A binder for this response regulator transcription factor, from the Terrabacteria group, had to cover a chemically mixed surface. Leucine, valine and aromatic side chains from the target's helices lay beside an accessible strand, with acidic and basic groups close by. The problem was to bury the nonpolar parts without stranding the polar ones. All structures and binding effects described here were computed, and none was measured in a laboratory.

Target sequence: MTVESPVVTEPHIRLLIVDDHPAVRKGLTSLLNNEPDMEVIAAVGSGEEAVAAARTTTPDVVLMDVSMPGMGGIEATRQLASAHPGLRVVMLTSFGGHKRLHTALENGAVGYLVKDATPQEILRTLRYVARF

Starting 88-residue minibinder: MRRLPIFLLYNGRFYDVDVRYPRNPDGTYDIDKAEIDVYINNGDDDDVYGNELVDPAVRATVEAFARDVLEVFPDTPDDRKVYFTIPQ

The two are predicted to dock like this:
């Protein structure tokens, strides 16, 4: 082997992306996988799939869309937080209603982002909550 | 003057935190001079009780967390509210 691996300056953050819009999943996957300290280990389209994926992929942080059909993001967050005490769930929403924010935190989310957040806001938030 | 409004869940209670910090003459922001006000949020509305009703030990914990947030997010868009649960 003629090339040494670069020194990793931050923990490797294993990410699960949950959003029912394929374009959002693809965009977030590209953004996050471009970072040396991050890896998207799965990207799924529903709360039900998120609960299932967390059992087998061992993520550190979940980006969870609030508004999805079926179970939805808040109930999925409650189940993930109950089943996986070390898992950090950050909610992701197109629009922040103050009532949904209270409910998300009460059900185990550790942070909250709007979808029009800048790449820098997204990256900083994920790095920050990974330290919790 | 720049503002970082923070909404926090800690020990089953919600807090609104108003962080304000000045701009230096060179255009950077002086987070070491931040003023932090902590208010109890009663759950479902923007009405908050006065700063003086917060238990001092709780205020100290919330203020320390808010300074940590400011150090991580000093260039977040002005007045962009952020939301966290304080870890136990």
């Amino acid at each position: 082997m003629t090339v040494e691996s670069p020194v990793v300056t931050e923990p490797h953050i294993r990410l699960l992306i949950v959003d029912d819009h394929p374009a959002v999943r693809k965009g977030l996957t590209s953004l996050l996988n471009n970072e040396p300290d991050m890896e998207v280990i799965a990207a799924v389209g529903s709360g039900e799939e998120a609960v299932a994926a967390a059992r087998t992929t061992t993520p550190d942080v979940v980006l969870m869309d609030v508004s999805m059909p079926g179970m939805g993001g808040i109930e999925a967050t409650r189940q993930l937080a109950s089943a996986h005490p070390g898992l950090r769930v950050v909610m992701l929403t197109s629009f922040g209603g103050h009532k949904r924010l209270h409910t998300a935190l009460e059900n185990g989310a550790v942070g909250y982002l709007v979808k029009d957040a800048t790449p820098q806001e997204i990256l900083r938030t994920l790095r920050y909550v990974a330290r919790f | 003057m720049r503002r970082l409004p923070i909404f926090l869940l800690y020990n089953g209670r919600f807090y609104d935190v108003d962080v304000r910090y000045p701009r230096n003459p060179d255009g950077t922001y002086d987070i070491d001079k931040a003023e932090i006000d902590v208010y109890i949020n009663n759950g479902d509305d923007d009405d908050v009780y006065g700063n003086e009703l917060v238990d001092p030990a709780v205020r100290a914990t919330v203020e320390a967390f808010a300074r940590d947030v400011l150090e991580v997010f000093p260039d977040t868009p002005d007045d962009r509210k952020v939301y966290f649960t304080i870890p136990q």

Residues numbered up to 88 below belong to the binder, and all higher numbers belong to the target. Each variant was compared with the parent sequence, the best design at that point.

The first variant changed phenylalanine 73 to glycine and phenylalanine 84 to isoleucine. Phe73, in a loop, had rested on the target's Arg124, Thr125 and Tyr128, and Phe84, in the fourth strand, on Tyr128, Val129 and Phe132. Carrying both substitutions, the binder was predicted to bind far worse than the parent. No reliable complex emerged, plausibly because the rings flanking Tyr128 had been removed together.

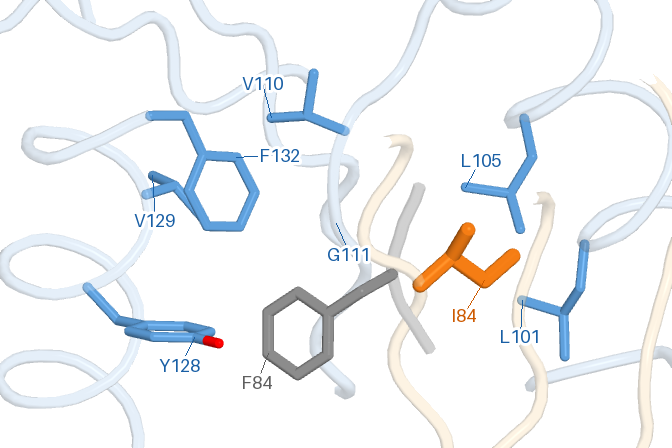
Phenylalanine 84 to isoleucine, overlaid on the parent pose near Tyr128, Val129 and Phe132, with the old side chain gray, the new one orange and target residues blue. These views use one predicted model apiece and draw its polar contacts as dashes; some don't hold up in repeat predictions, and the text doesn't count them.

Arginine 80 to leucine was paired with phenylalanine 84 to arginine. Arg80, in a loop, had formed a salt bridge with the target's Glu121, while Phe84 covered the patch around Val129. This binder was expected to underperform the parent by a wide margin. Its placement was uncertain, but the pair removed a complementary charge and put a charge where the surface was nonpolar.

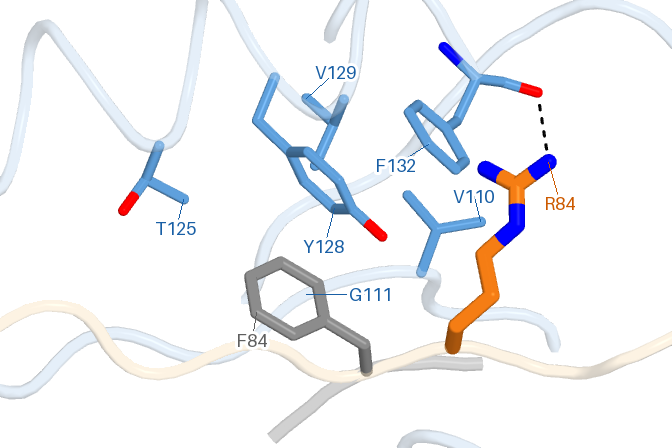
Phenylalanine 84 to arginine, near Tyr128, Val129 and Phe132.

Next came phenylalanine 7 to leucine and aspartate 44 to glutamate. Phe7, in the first strand, had contacted the target's His102 and Leu105, and the loop residue Asp44 had grazed His102. The computed verdict was a probably better binder, which became the parent sequence. Leu7 kept only His102, and Glu44 had no lasting contact. The contacts did not explain the gain, though a ring at position 7 appeared dispensable.

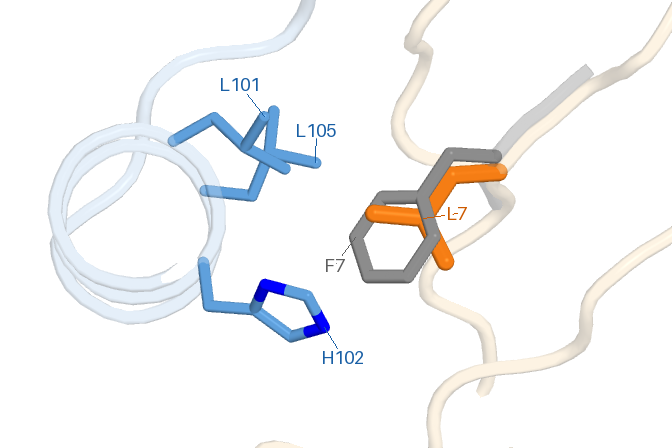
Phenylalanine 7 to leucine, beside Leu101, His102 and Leu105.

Asparagine 41 to methionine accompanied phenylalanine 73 to tyrosine. Asn41, in a loop, had just reached His102, while Phe73 lay across Arg124, Thr125 and Tyr128. The substitutions made the modelled binder much less sticky toward the target. Met41 stayed peripheral, and Tyr73 hydrogen-bonded to Thr125 but left Arg124 and Tyr128. The Asp68 salt bridge to Arg131 and the Thr85 packing on Val110 also disappeared. Accommodating the hydroxyl may have shifted the interface.

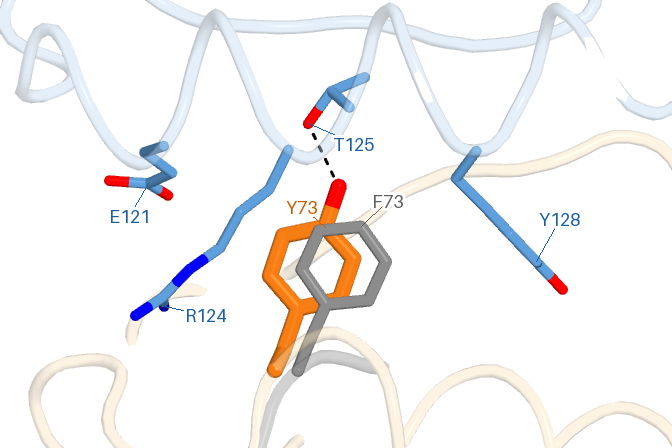
Phenylalanine 73 to tyrosine, beside Arg124, Thr125 and Tyr128.

Another variant changed phenylalanine 14 to methionine and phenylalanine 65 to isoleucine. Phe14, in the second strand, had covered His102, Leu105 and Glu106, and Phe65, in the binder's helix, had met Tyr128 and Phe132. Binding was expected to decrease sharply relative to the parent. No convincing pose was found, suggesting that hydrophobicity alone could not replace a flat ring at one or both sites.

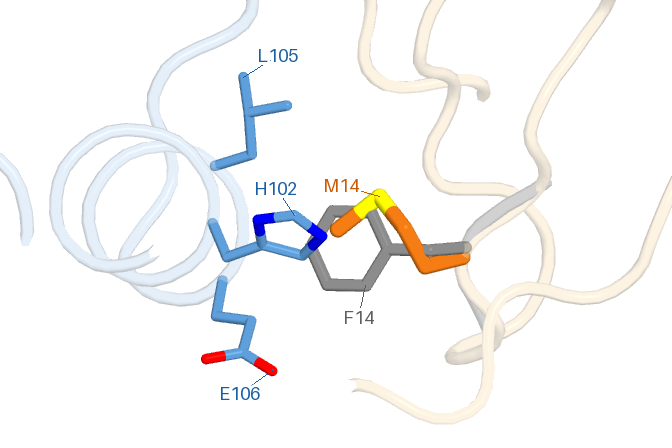
Phenylalanine 14 to methionine, overlaid on the parent pose near His102, Leu105 and Glu106.

Glutamate 44 to glutamine was combined with tyrosine 83 to tryptophan. Glu44 had been free of the target, whereas Tyr83, in the fourth strand, had leaned on Leu101 and Tyr112. With these substitutions, the binder was predicted to bind far more weakly. Gln44 remained free, and Trp83 additionally reached His98, His102 and Leu105. The broader contact may have reflected crowding more than a good fit.

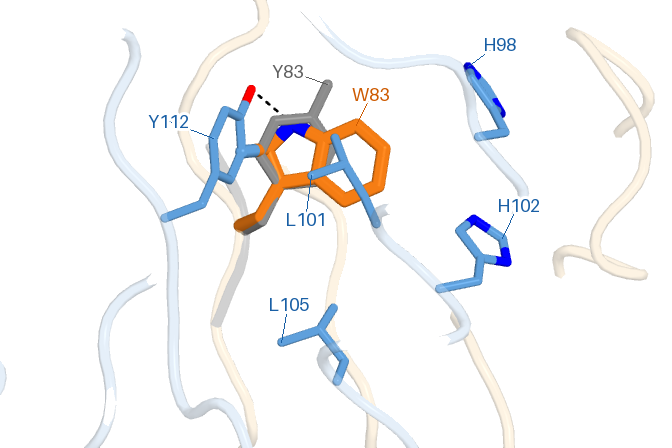
Tyrosine 83 to tryptophan, among His98, Leu101, His102, Leu105 and Tyr112.

Phenylalanine 84 to tyrosine came with proline 87 to glycine. Both original residues had touched the target's Phe132, Pro87 from the binder's terminal loop. The variant fell far short of the parent in the prediction and had no dependable pose. A hydroxyl facing a nonpolar patch, a looser tail, or both could have been responsible.

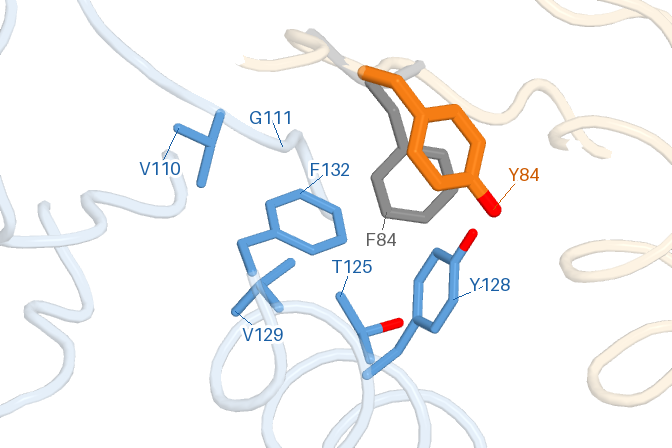
Phenylalanine 84 to tyrosine, overlaid on the parent pose near Tyr128, Val129 and Phe132.

Leucine 9 to tyrosine and valine 82 to leucine altered the first and fourth strands. Leu9 had touched Leu105, and Val82 had no steady partner on the target. The prediction indicated a better binder, and both substitutions entered the parent sequence. Tyr9 spanned Leu105 and Glu106, Tyr83 gained Leu105, and Leu82 stayed off the target. Fuller coverage of this target helix may have helped, although an internal effect of Leu82 was also possible.

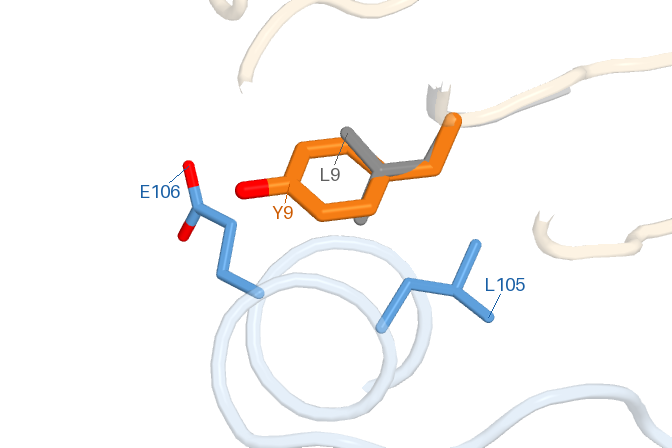
Leucine 9 to tyrosine, beside Leu105 and Glu106.

Phenylalanine 65 to histidine, valine 69 to glutamate and phenylalanine 84 to leucine were then made together. All the original side chains had pressed against Tyr128, with Val69 reaching from the binder's helix. The substitutions left the binder far less adhesive in the model. It found no settled position, probably because the nonpolar enclosure of Tyr128 had become smaller, more polar and charged.

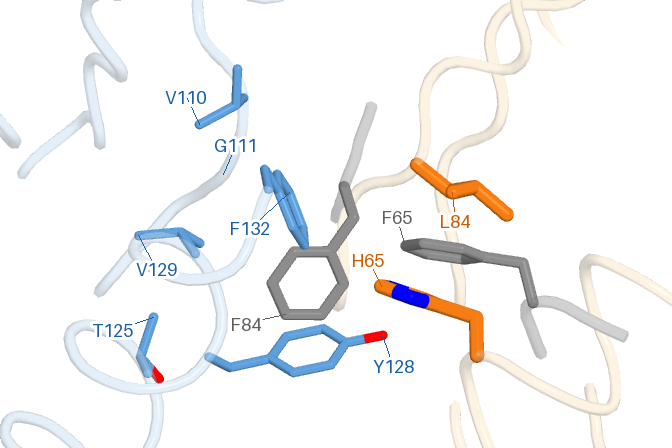
Phenylalanine 84 to leucine and phenylalanine 65 to histidine, overlaid on the parent pose near Tyr128, Val129 and Phe132.

In the same helix, glutamate 63 to isoleucine joined aspartate 68 to serine. Glu63 had made no sustained target contact, while Asp68 had packed against and hydrogen-bonded to Tyr128 and paired with Arg131. Binding was expected to stay about level, and the parent was retained. Ile63 stayed clear of the target, Ser68 kept only the hydrogen bond, and a backbone hydrogen bond appeared between Val72 and Arg124. The Arg131 salt bridge thus seemed expendable.

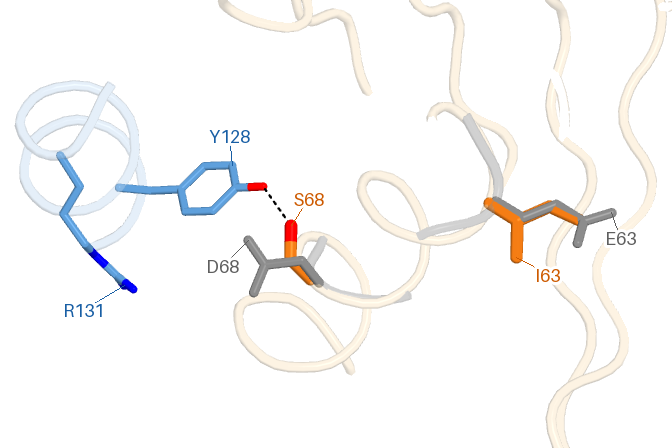
Aspartate 68 to serine and glutamate 63 to isoleucine, shown with Tyr128 and Arg131.

Phenylalanine 14 to tryptophan was tried with tyrosine 83 to tryptophan. Phe14 had covered His102, Leu105 and Glu106. In this parent, Tyr83 had contacted Gly97, Leu101, Leu105 and Tyr112 and hydrogen-bonded to the Gly97 backbone. Carrying both tryptophans, the binder was predicted to bind much worse. Trp14 added a hydrogen bond to Glu106, while Trp83 gained His102 but lost the bond to Gly97. Both Trp83 variants had now fared poorly, suggesting a size limit, though neither isolated it.

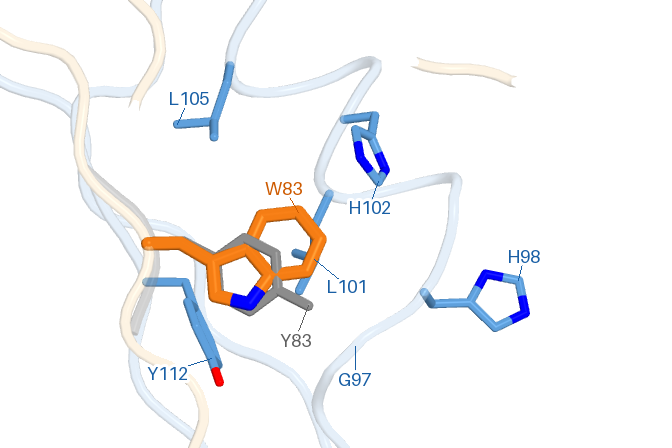
Tyrosine 83 to tryptophan, near Gly97, Leu101, His102, Leu105 and Tyr112.

Arginine 80 to phenylalanine, tyrosine 83 to glutamate and proline 87 to valine followed. The original residues had engaged Glu121, the surface around Leu101, and Phe132, respectively. This binder was expected to trail the parent badly, and it could not be placed with confidence. Losing a salt bridge while bringing a carboxylate toward the target's leucines was a likely cause.

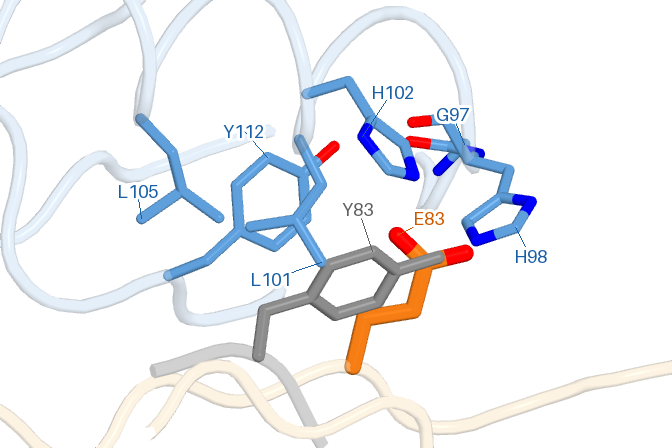
Tyrosine 83 to glutamate, near Leu101, Leu105 and Tyr112.

Aspartate 46 to proline, in a loop, and arginine 59 to leucine, in the helix, replaced residues without stable target contacts. The pair was computed to be a probably neutral change and was not kept. Neither new side chain engaged the target, which fitted that result, although Tyr83 slipped off Leu105.

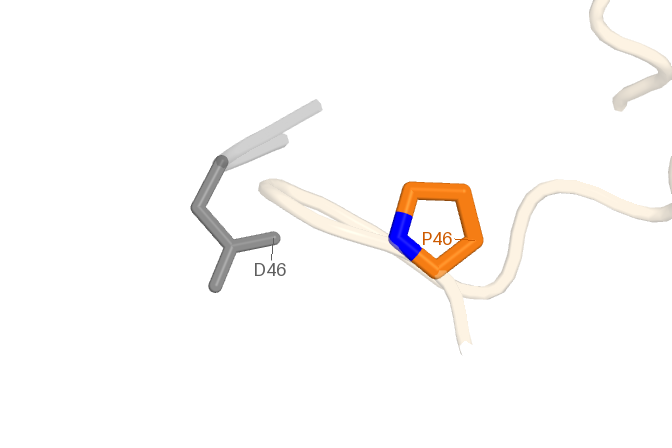
Aspartate 46 to proline, with the parent overlaid on the new pose and no target residue near enough to draw.

Phenylalanine 14 to leucine was coupled with lysine 81 to arginine. Phe14 had spanned His102, Leu105 and Glu106, and Lys81 had brushed Tyr112. These substitutions made the modelled binder less sticky. Leu14 reached only His102, Arg81 skimmed His98, and Asp68 lost its packing on Tyr128. Leucine probably covered too little of the target helix.

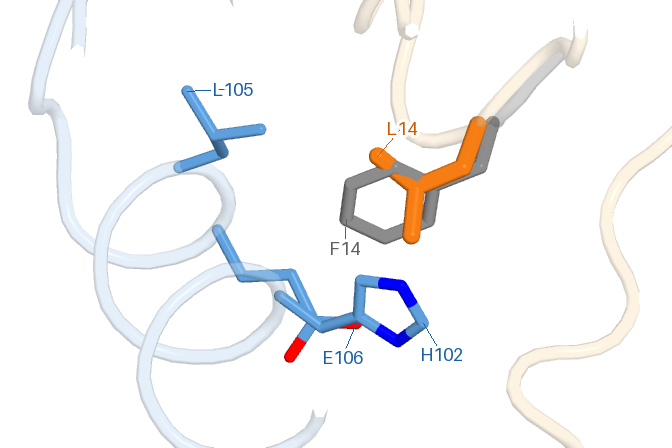
Phenylalanine 14 to leucine, beside His102, Leu105 and Glu106.

A further variant combined aspartate 45 to histidine, arginine 80 to tryptophan and tyrosine 83 to threonine. Asp45 had sat in a loop off the target, Arg80 had paired with Glu121, and Tyr83 had stretched from Tyr112 to Gly97. Binding was expected to decrease. His45 made no lasting contact, Trp80 lay on Leu113, Ala117 and Glu121, and Leu7 moved from His102 to Leu101. Thr83 lost Gly97 but kept the other packing and bonded backbone to backbone with Tyr112. The new contacts apparently did not repay the lost charge and ring.

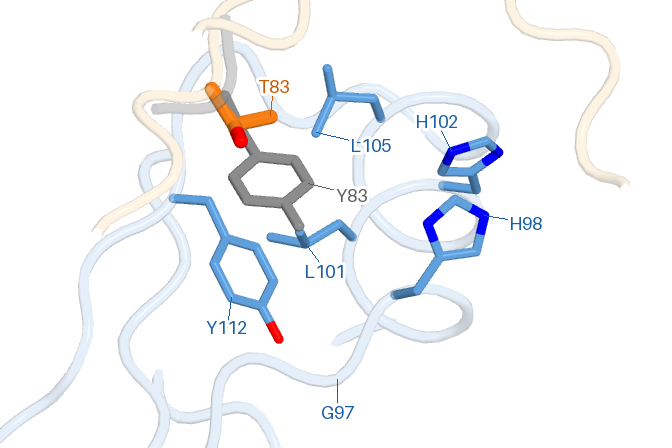
Tyrosine 83 to threonine, near Gly97, Leu101, Leu105 and Tyr112.

Tyrosine 9 to arginine went with phenylalanine 84 to leucine. Tyr9 had rested on Leu105 and Glu106, and Phe84 on Tyr128, Val129 and Phe132. With this pair, predicted binding was far weaker. Arg9 kept the same neighbors without forming a salt bridge, while Leu84 only skirted Val110, Gly111, Tyr128 and Val129. Tyr83 gained a backbone bond to Tyr112 but lost Leu105. An underfilled site at position 84 seemed the likelier cause.

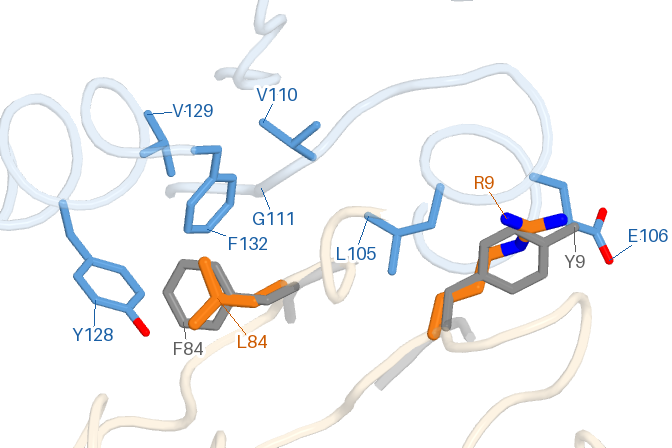
Phenylalanine 84 to leucine and tyrosine 9 to arginine, with Leu105, Glu106, Tyr128, Val129 and Phe132.

Aspartate 46 to proline and aspartate 68 to serine returned alongside threonine 76 to histidine. The loop residues Asp46 and Thr76 had lacked steady target contacts, whereas Asp68 had engaged Tyr128 and Arg131. This binder was predicted to outbind the parent and replaced it. Pro46 stayed off the target, Ser68 hydrogen-bonded to Tyr128, and His76 settled against Glu121. Tyr83 gained the Tyr112 backbone bond and Phe84 gained Thr125, while packing of Leu7 on His102, Val72 on Arg124 and Tyr83 on Leu105 lapsed. Since the other substitutions had appeared in neutral variants, His76 was a plausible contributor, but it was never tested alone.

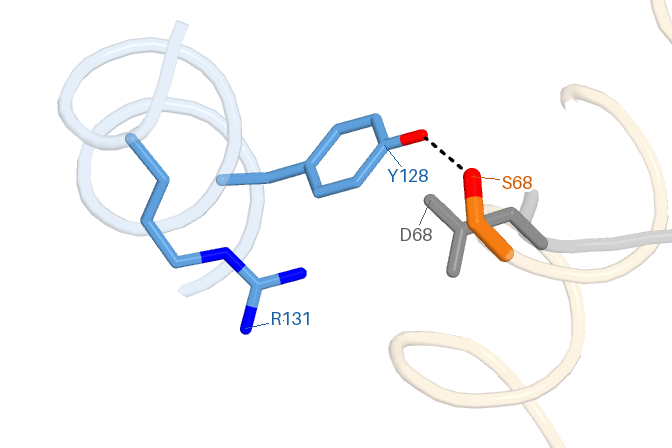
Aspartate 68 to serine, beside Tyr128 and Arg131.

Phenylalanine 65 to tryptophan, phenylalanine 73 to tyrosine and aspartate 75 to leucine were introduced together. The phenylalanines had flanked Tyr128, and Asp75, in a loop, had formed a salt bridge with Arg124. The computed result was a much worse binder with no trustworthy pose. Extra bulk around Tyr128 and the missing charge could each have contributed.

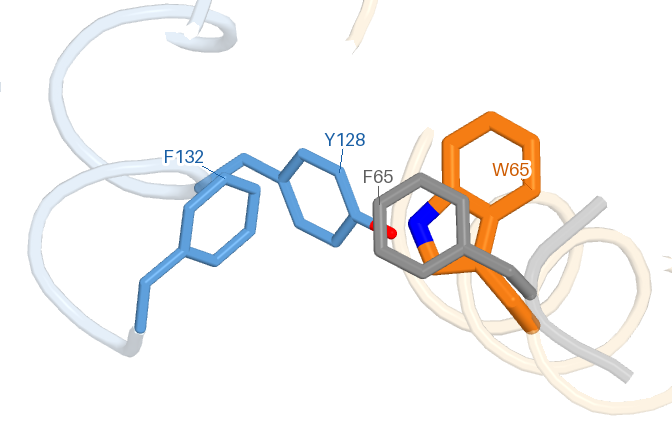
Phenylalanine 65 to tryptophan, overlaid on the parent pose near Tyr128 and Phe132.

Valine 69 to isoleucine was paired with arginine 80 to histidine. Val69 had touched Tyr128, and Arg80 by now formed salt bridges with both Asp116 and Glu121. The substitutions reduced the binder's predicted stickiness. Ile69 still met Tyr128, but His80 offered only a hydrogen bond to Glu121. A shorter, mostly neutral side chain probably served this acidic patch less well.

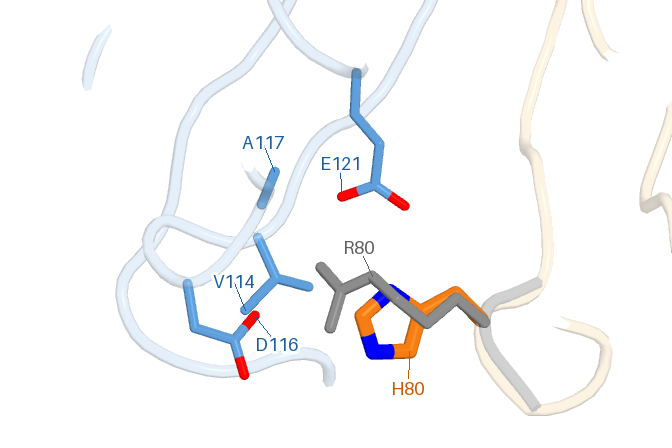
Arginine 80 to histidine, near Asp116 and Glu121.

The best design overall carried phenylalanine 7 to leucine, leucine 9 to tyrosine, aspartate 44 to glutamate, aspartate 46 to proline, aspartate 68 to serine, threonine 76 to histidine and valine 82 to leucine. It was predicted to bind far better than the starting design, with a confidently modelled interface.

Final sequence: MRRLPILLYYNGRFYDVDVRYPRNPDGTYDIDKAEIDVYINNGEDPDVYGNELVDPAVRATVEAFARSVLEVFPDHPDDRKLYFTIPQ

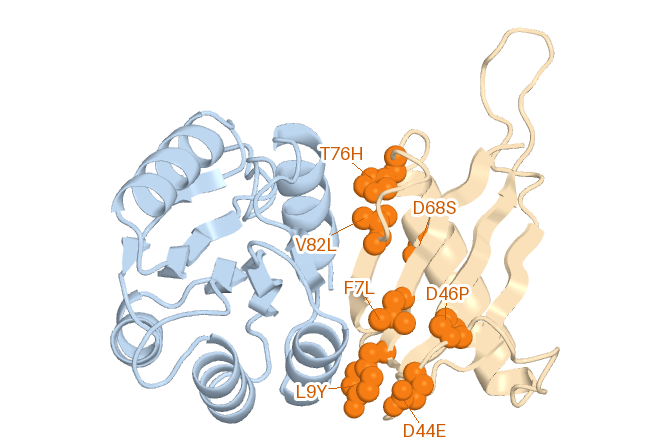
The final complex, with the target pale blue, the binder pale orange and side chains differing from the start shown as orange spheres.

The predictions favored a nonpolar enclosure for the target's Tyr128, built from binder Phe65, Phe73 and Phe84 with Val69 and Val72, and with Pro87 against nearby Phe132. On the target helix running from Leu101 to Glu106, they favored aromatic cover from Tyr9, Phe14 and Tyr83, while leucine sufficed at position 7. Backbone hydrogen bonds from Tyr83 and Thr85 fastened the binder's strand to the target's Tyr112 and Val110. At the polar edge, the preferred design placed Arg80 against Asp116 and Glu121, His76 against Glu121 and Asp75 against Arg124, and needed only a small hydrogen-bonding residue at position 68.

Because substitutions always came in groups, the cautions remained inferences. The predictions argued against shrinking, enlarging or adding polarity to the phenylalanines at 14, 65, 73 and 84, against replacing Tyr83 or Arg80, and against charges facing the nonpolar patches. They favored side chains matched in shape and charge over those that simply touched more of the target.